Scientist: What is the target, and where does the binder sit?

Colleague: The target is the globular domain of human adiponectin, a hormone secreted by fat cells. The site consists mostly of beta strands, with some adjoining loops. Every structure and outcome here is a computed prediction, and no binding has been measured.

Scientist: The target sequence is: GPGGSSAYVYRSAFSVGLETYVTIPNMPIRFTKIFYNQQNHYDGSTGKFHCNIPGLYYFAYHITVYMKDVKVSLFKKDKAMLFTYAAYQENNVDQASGSVLLHLEVGDQVWLQVYGEGERNGLYADNDNDSTFTGFLLYHDTN

The starting design, an 80-residue minibinder, is: MSEEERRHHTQVVIGPNGDGFTEAELEEAMEKLEERIKEIREENPDVRRIDIDLDRDGNTVTVRISADGKEIEVFEAELQ

Computed backbone of the complex, before any changes:
């Protein structure tokens, strides 16, 4: 157990990718390809990162845009904190990205969600072309 | 078609915005911003990135728009 202040190293990080294109908009995107998820704080079955250590976190996403426009929001709890709209250009594969620092409390959830219905979702994925979502604890709360 | 003619694309990024927006509020904001975004792209055909910062106080939102890192517009709007 702890014997004094700052006795423990806190880790929380994930880096995940899409293996299939998204078929259901307005719900958390499930990133099932795992590059890193050692603490299991990202839950691939729900598409949500779960905060277990309060502090300042960095989040970033890099999404491949193909065939149609993409609208992606990063949510914290029930609020969209960041929104990226990327217009598809014919005969192009493009990428769009967003990043943000967020302070989280234990129990907070963070996820990505495509916005809009049907033909407005150009978020592309296959086994060799990843759209990715990454996050990690930068500084834990000292209080 | 040349690669230069095909490489134009504009990304619009909205946020971060303090406590954020519900999905419904984001949809309303996007409806109000879409025409302005189209105008900015027409006025700035080479723009690669539009950043929109929404600073919220209740239902009043201060909107700050930057094109390729340069602030071009600031105004207030209301969400309902």
């Amino acid at each position: 157990g702890p014997g004094g202040s700052s006795a423990y190293v806190y880790r929380s990080a994930f880096s995940v990718g899409l293996e299939t294109y998204v078929t259901i908009p307005n719900m958390p995107i499930r990133f099932t390809k795992i590059f890193y998820n050692q603490q299991n704080h990202y839950d691939g079955s729900t598409g949500k990162f779960h905060c277990n250590i309060p502090g300042l976190y960095y989040f970033a996403y890099h999404i491949t845009v193909y065939m149609k426009d993409v609208k992606v929001s990063l949510f914290k709890k029930d609020k969209a904190m960041l929104f990226t709209y990327a217009a598809y250009q014919e005969n192009n594969v493009d990428q769009a990205s967003g990043s943000v620092l967020l302070h989280l409390e234990v129990g907070d959830q963070v996820w990505l969600q495509v916005y809009g219905e049907g033909e407005r979702n150009g978020l592309y994925a296959d086994n060799d072309n990843d759209s990715t979502f990454t996050g990690f604890l930068l500084y834990h709360d000292t209080n | 078609m040349s690669e230069e003619e095909r490489r134009h694309h504009t990304q619009v990024v909205i946020g971060p915005n303090g406590d954020g927006f519900t999905e419904a509020e984001l949809e309303e904001a996007m409806e109000k911003l879409e025409e302005r975004i189209k105008e900015i792209r027409e006025e700035n055909p080479d723009v690669r990135r539009i950043d929109i910062d929404l600073d919220r106080d209740g239902n009043t939102v201060t909107v700050r728009i930057s094109a390729d890192g340069k602030e071009i517009e600031v105004f207030e709007a209301e969400l309902q």

Call the best design so far the reference. What do E27F and M30R do?

Colleague: Both sit in the binder's first helix, where E27 hydrogen-bonds to and lies against target Y115, and M30 rests on target F83. Predicted affinity is essentially unchanged. F27 finds no lasting partner, while R30 keeps the F83 contact but brings positive charge near target K71. Neither change is kept.

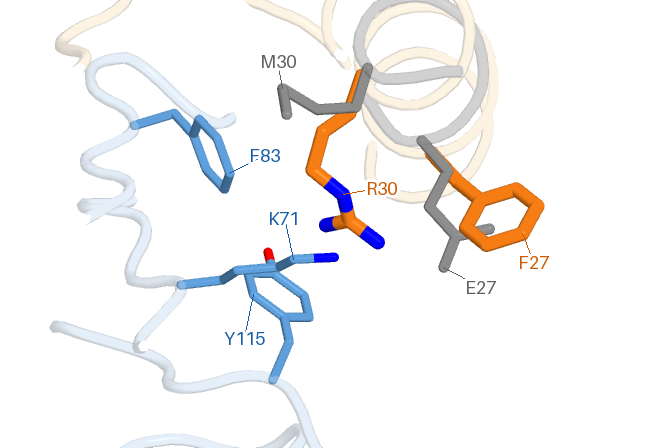
E27F and M30R beside target K71, F83 and Y115, with old side chains gray, new ones orange and target residues blue. The close-ups each come from a single predicted structure, whose polar contacts are dashed; the description keeps to bonds found in a majority of the models.

Scientist: And E23P with E27R?

Colleague: Binder E23, a turn before E27, touches target F75 and hydrogen-bonds to target Q113. The modelled interface holds level, so the reference stays. P23 still meets F75 and R27 meets Y115, both without hydrogen bonds, suggesting those bonds contribute little.

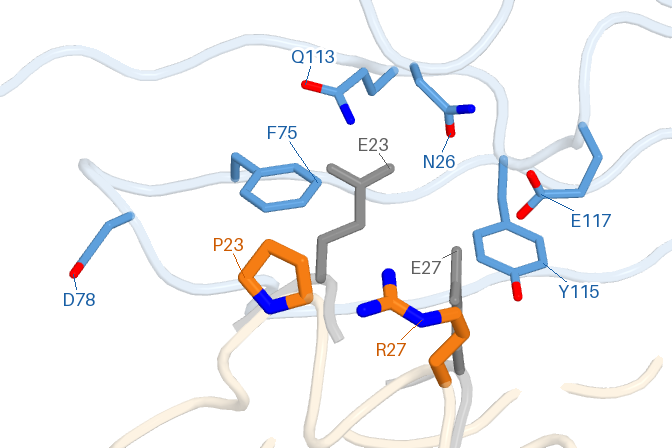
E23P and E27R near target F75, Q113 and Y115.

Scientist: What about F21I and L26I?

Colleague: F21, in a binder loop, forms a backbone hydrogen bond with target A80, and helical L26 leans on target F83. Predicted binding is weaker, and the binder has no reliable placement. Isoleucine branches close to the backbone, which may fit poorly at either position.

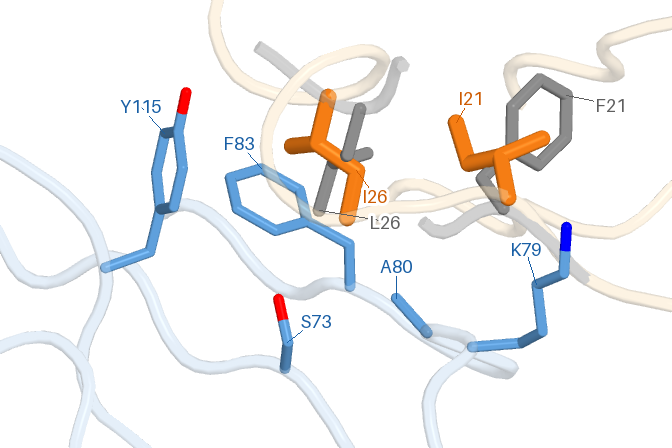
F21I and L26I with target K79, A80, F83 and Y115.

Scientist: How does E3D with F21L fare?

Colleague: Binder E3, in the opening loop, has no persistent target contact, while F21 makes that bond to A80. The modelled interface improves, and this mutant becomes the reference. L21 keeps the bond, D3 remains free, and binder L26 gains contacts with target A80 and Y115. Leucine may let the neighboring helix settle better, though the two changes aren't separated.

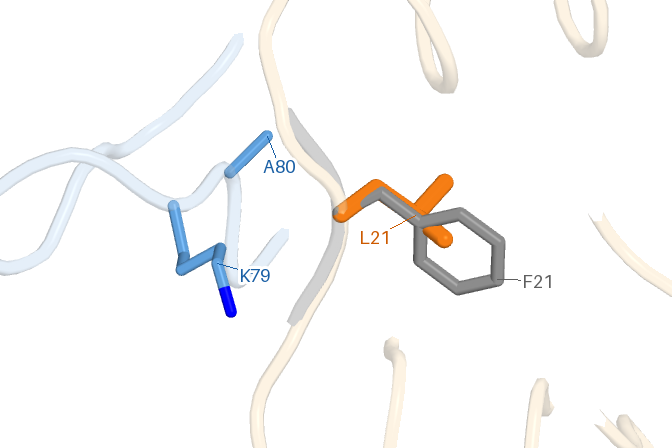
F21L beside target K79 and A80.

Scientist: What happens with H9F and G15M?

Colleague: In this reference, binder loop residue H9 has no regular partner, and G15, in the first strand, grazes target M81. Predicted affinity is higher, and both changes carry forward. F9 nestles among target V65, A86, A87, D94, Q95 and A96, while M15 brushes target M81, L82 and S99. Covering that partly nonpolar patch with a ring is a plausible reason, but M15 may contribute.

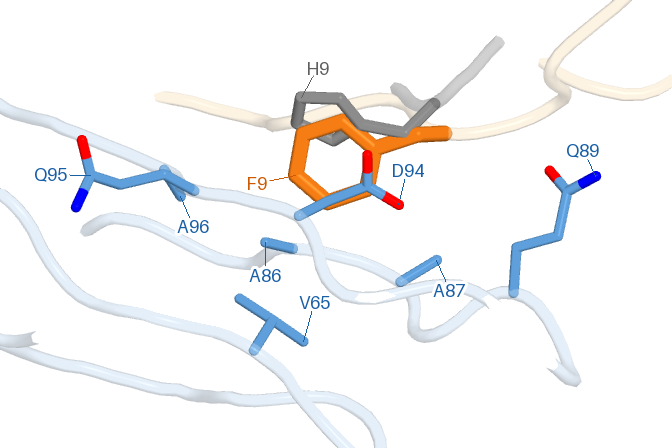
H9F among target V65, A86, A87, D94, Q95 and A96.

Scientist: And Q11Y with L21Q?

Colleague: Q11, on the binder strand, contacts target A86 and A96 and hydrogen-bonds to the backbone of target S97. L21 holds the A80 bond. The pair is predicted to destabilize the complex severely, leaving no dependable arrangement. Tyrosine may be too bulky for glutamine's place, and position 21 may prefer a nonpolar side chain.

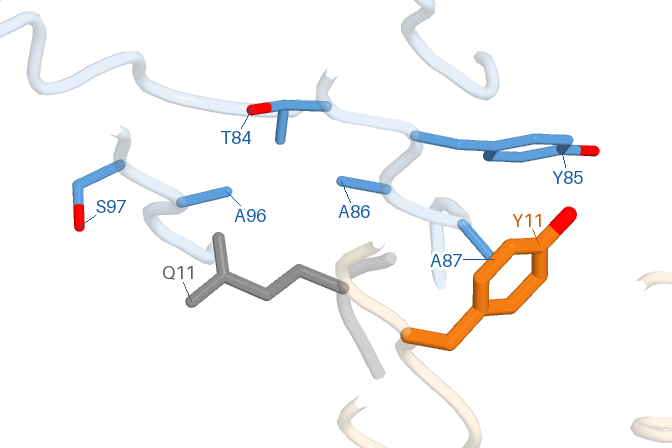
Q11Y near target A86, A96 and S97.

Scientist: What of V13Y and L21D?

Colleague: Binder strand residue V13 lightly touches target L82, F83, T84 and S97, and L21 bonds to A80. This mutant is computed to be unfavorable. The binder adopts a different pose, with Y13 against target T23, P25 and G118, and D21 disengaged. A large ring at 13 or a charge at 21 could disrupt the original fit.

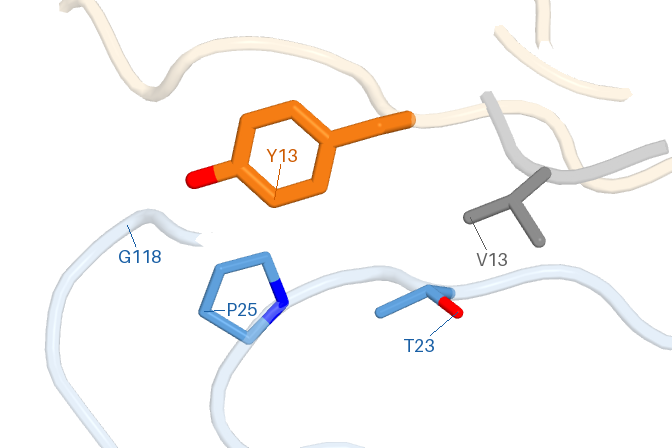
V13Y with target T23, P25 and G118, the reference binder overlaid on the mutant's pose.

Scientist: How about L26A with R41Y?

Colleague: Both are in the binder's first helix, L26 against target F83 and R41 just reaching target A87. The modelled interface deteriorates. A26 only skims target A80 and Y115, and Y41 makes no sustained contact. Alanine is probably too short to cover F83, although R41Y may share the cost.

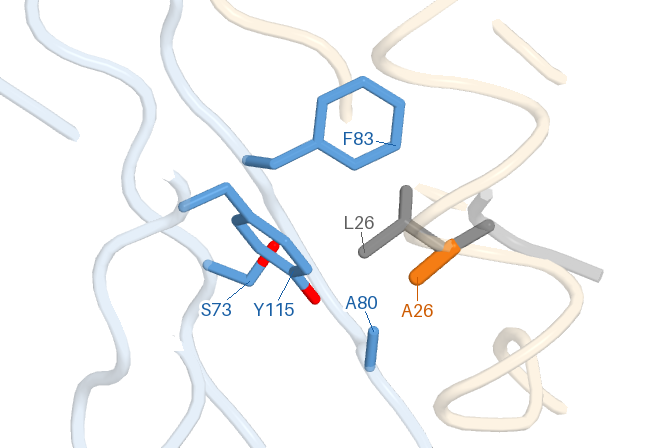
L26A near target A80, F83 and Y115.

Scientist: What do V13L and L21M do?

Colleague: They alter the strand's light contact around target L82 and the loop residue bonded to A80. Predicted binding is about the same, and the reference stands. L13 sits more fully against L82 and M21 preserves the bond, but binder T10 loses its backbone bond to target A87. Gains and losses may cancel.

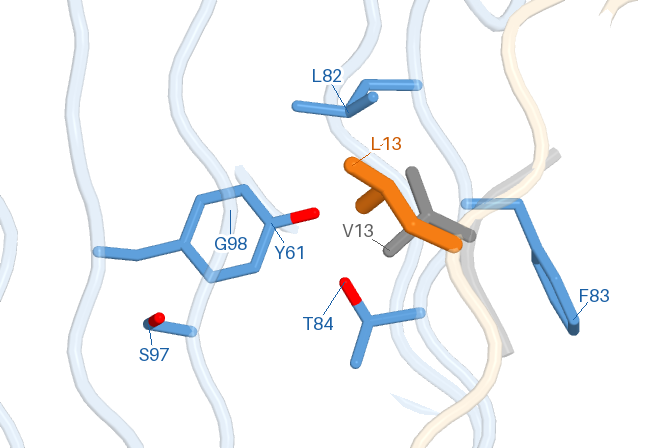
V13L beside target L82, F83, T84 and S97.

Scientist: And L21M with L26V?

Colleague: Binder L21 and L26 meet target A80 and F83, respectively. Predicted affinity is lower. Both contacts survive, so they don't explain the drop, though binder Q11 leaves target A86. Since M21 is tolerated in the previous mutant, the shorter, beta-branched valine is the likelier cause.

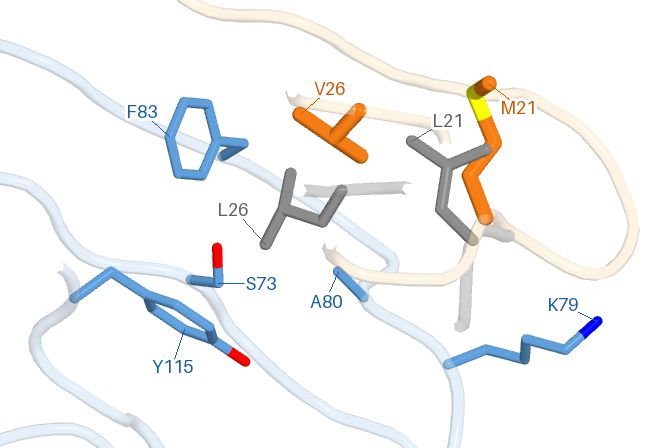
L21M and L26V with target K79, A80, F83 and Y115.

Scientist: What about D19E and G20S?

Colleague: These binder loop residues both graze target K79 and M81, and G20 also grazes target A80. Predicted binding is far weaker, and the binder's position becomes uncertain. Such light contacts hardly account for that. The loop may need a backbone shape that glycine or aspartate adopts readily.

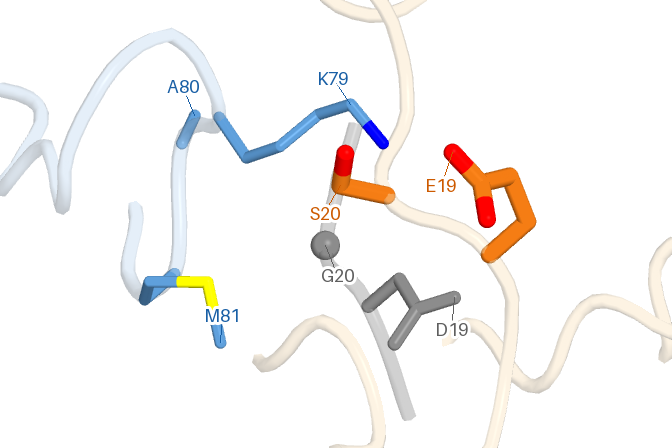
D19E and G20S overlaid on the reference pose, beside target K79, A80 and M81.

Scientist: How do M15S and L26W fare?

Colleague: Binder M15 brushes target M81, L82 and S99, and L26 rests on target F83. The combination is predicted to destabilize the complex. S15 only grazes L82. W26 reaches target F83 and Y115, but binder M30 loses F83, so tryptophan may crowd its helical neighbor. Losing methionine's nonpolar surface could also matter.

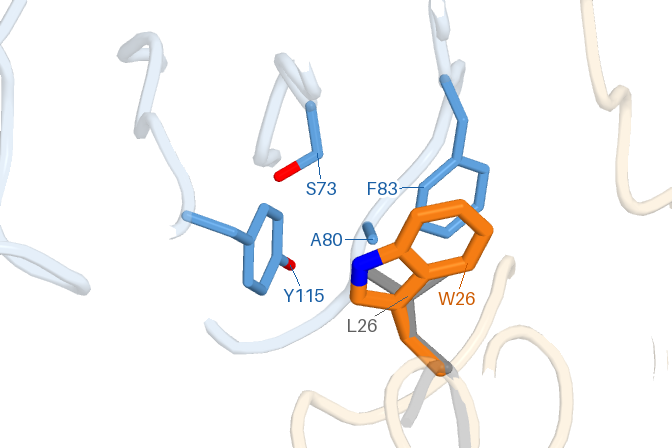
L26W near target S73, A80, F83 and Y115.

Scientist: And L21D with E34W?

Colleague: L21 bonds to target A80, while E34, on the binder helix, forms a salt bridge with target K71. The modelled interface deteriorates sharply. The binder shifts, placing W34 on target T20 and leaving D21 without a partner. Both mutants containing D21 change pose, which casts suspicion on aspartate there, and losing the salt bridge may add to the damage.

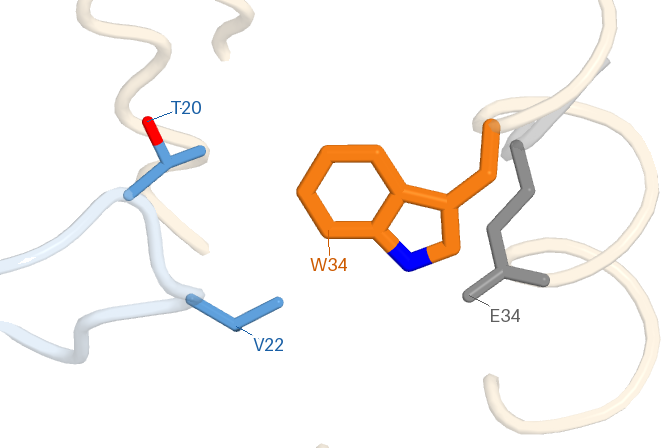
E34W with target T20 and V22, the reference binder overlaid on the mutant's pose.

Scientist: What happens with F9Q and E23W?

Colleague: Binder F9 covers the patch around target V65, A86 and A96, and E23 meets target F75 and Q113. Predicted affinity is much lower. Q9 retains only target D94, while W23 lies against target N26, F75 and Y115. Uncovering the nonpolar patch is a likely reason, though tryptophan could carry its own penalty.

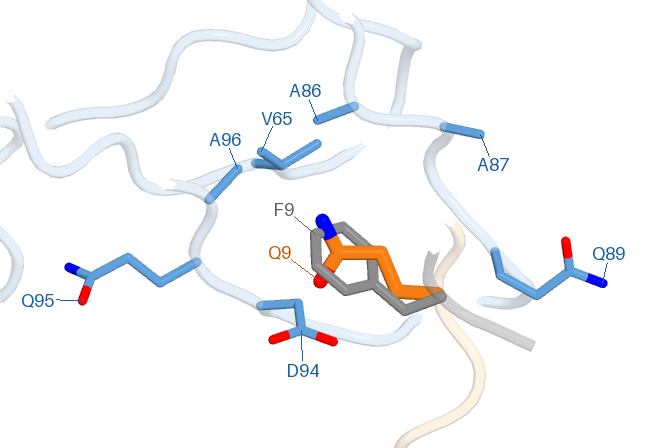
F9Q among target V65, A86, D94 and A96.

Scientist: How about Q11N and V12G?

Colleague: Binder Q11 reaches target A86, A96 and S97, and V12 both pairs its backbone with target Y85 and presses against it. These changes are computed to be unfavorable. N11 loses the S97 bond, G12 keeps only the backbone pairing, and binder F9 loses part of its patch. Asparagine may be too short, and glycine probably loosens the strand.

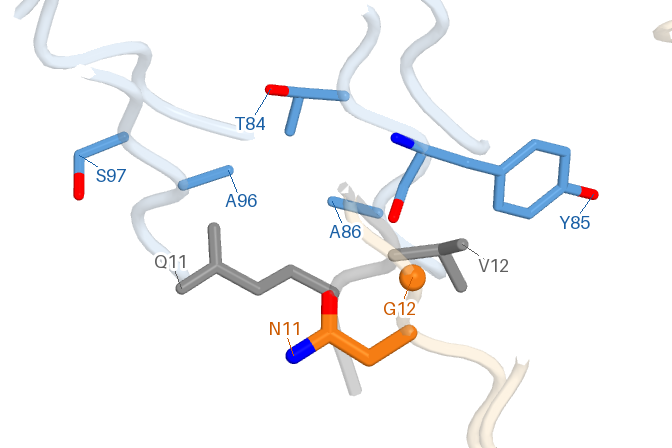
Q11N and V12G beside target Y85, A86, A96 and S97.

Scientist: What of R7Q with E23A?

Colleague: R7, in the binder's opening loop, just reaches target N92, and E23 contacts target F75 and Q113. Predicted binding is stronger, making this mutant the reference. Q7 skims target Q89 and N92, and A23 skims target F75 and D78. The contacts don't explain the gain. Alanine may favor the helix or remove repulsion near D78, but R7Q could also be responsible.

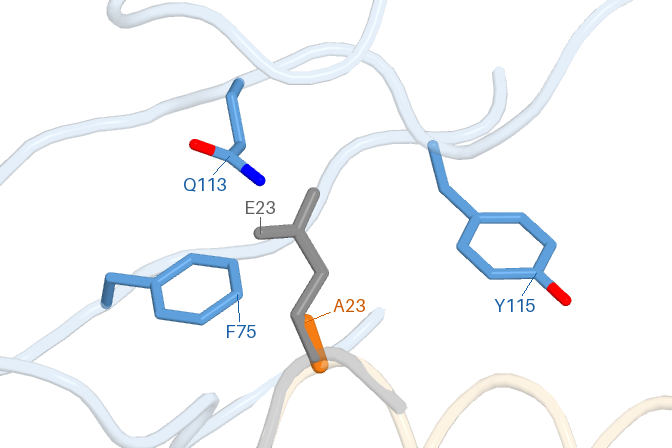
E23A near target F75, Q113 and Y115.

Scientist: And H8K with I14K?

Colleague: Binder loop residue H8 has no stable contact here, while strand residue I14 pairs its backbone with target F83 and lies against it. The mutant is computed to be highly unfavorable, with no trustworthy pose. A charge replacing isoleucine beside that aromatic ring is the likelier cause, though it isn't isolated.

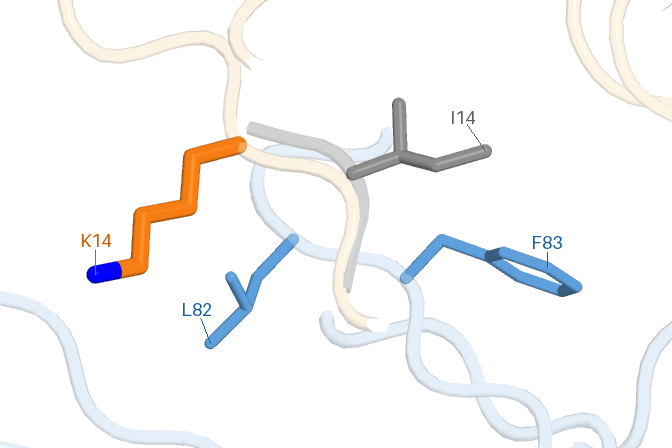
I14K overlaid on the reference pose, beside target L82 and F83.

Scientist: Which design comes out best overall?

Colleague: The one carrying E3D, R7Q, H9F, G15M, F21L and E23A. Its interface is confidently modelled, and its predicted binding is far stronger than the starting design's. Its sequence is: MSDEERQHFTQVVIMPNGDGLTAAELEEAMEKLEERIKEIREENPDVRRIDIDLDRDGNTVTVRISADGKEIEVFEAELQ

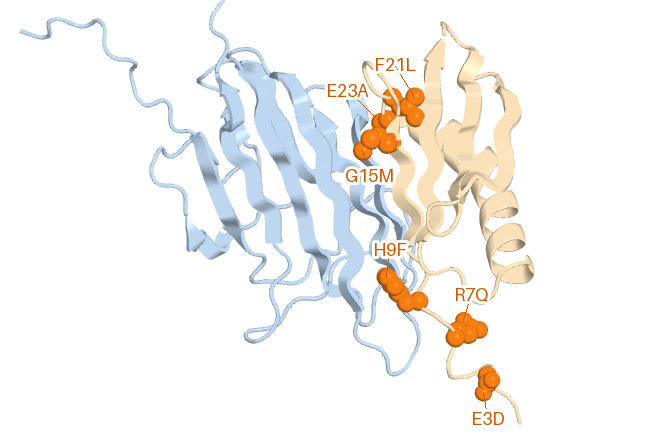
The final complex, with the target pale blue, the binder pale orange and side chains that differ from the start as orange spheres.

Scientist: So what does this target want from a binder?

Colleague: The predictions favor a binder strand paired with the target's backbone, with nonpolar V12 and I14 against target Y85 and F83. Nearby, they favor phenylalanine at binder position 9 over target V65 and A86, and glutamine at 11 to reach target S97. The binder loop does best with D19 and G20 intact and leucine at 21, where methionine also seems tolerated. On the helix, L26 and M30 cover target F83, and E34 pairs with target K71. Position 23 can be small, and the hydrogen bonds from 23 and 27 appear dispensable.

They argue against charge at binder positions 14 or 21, large rings at 11 or 13, glycine at 12, and smaller, larger or beta-branched replacements for L26. Because the changes come in pairs, each of these single-position preferences remains an inference.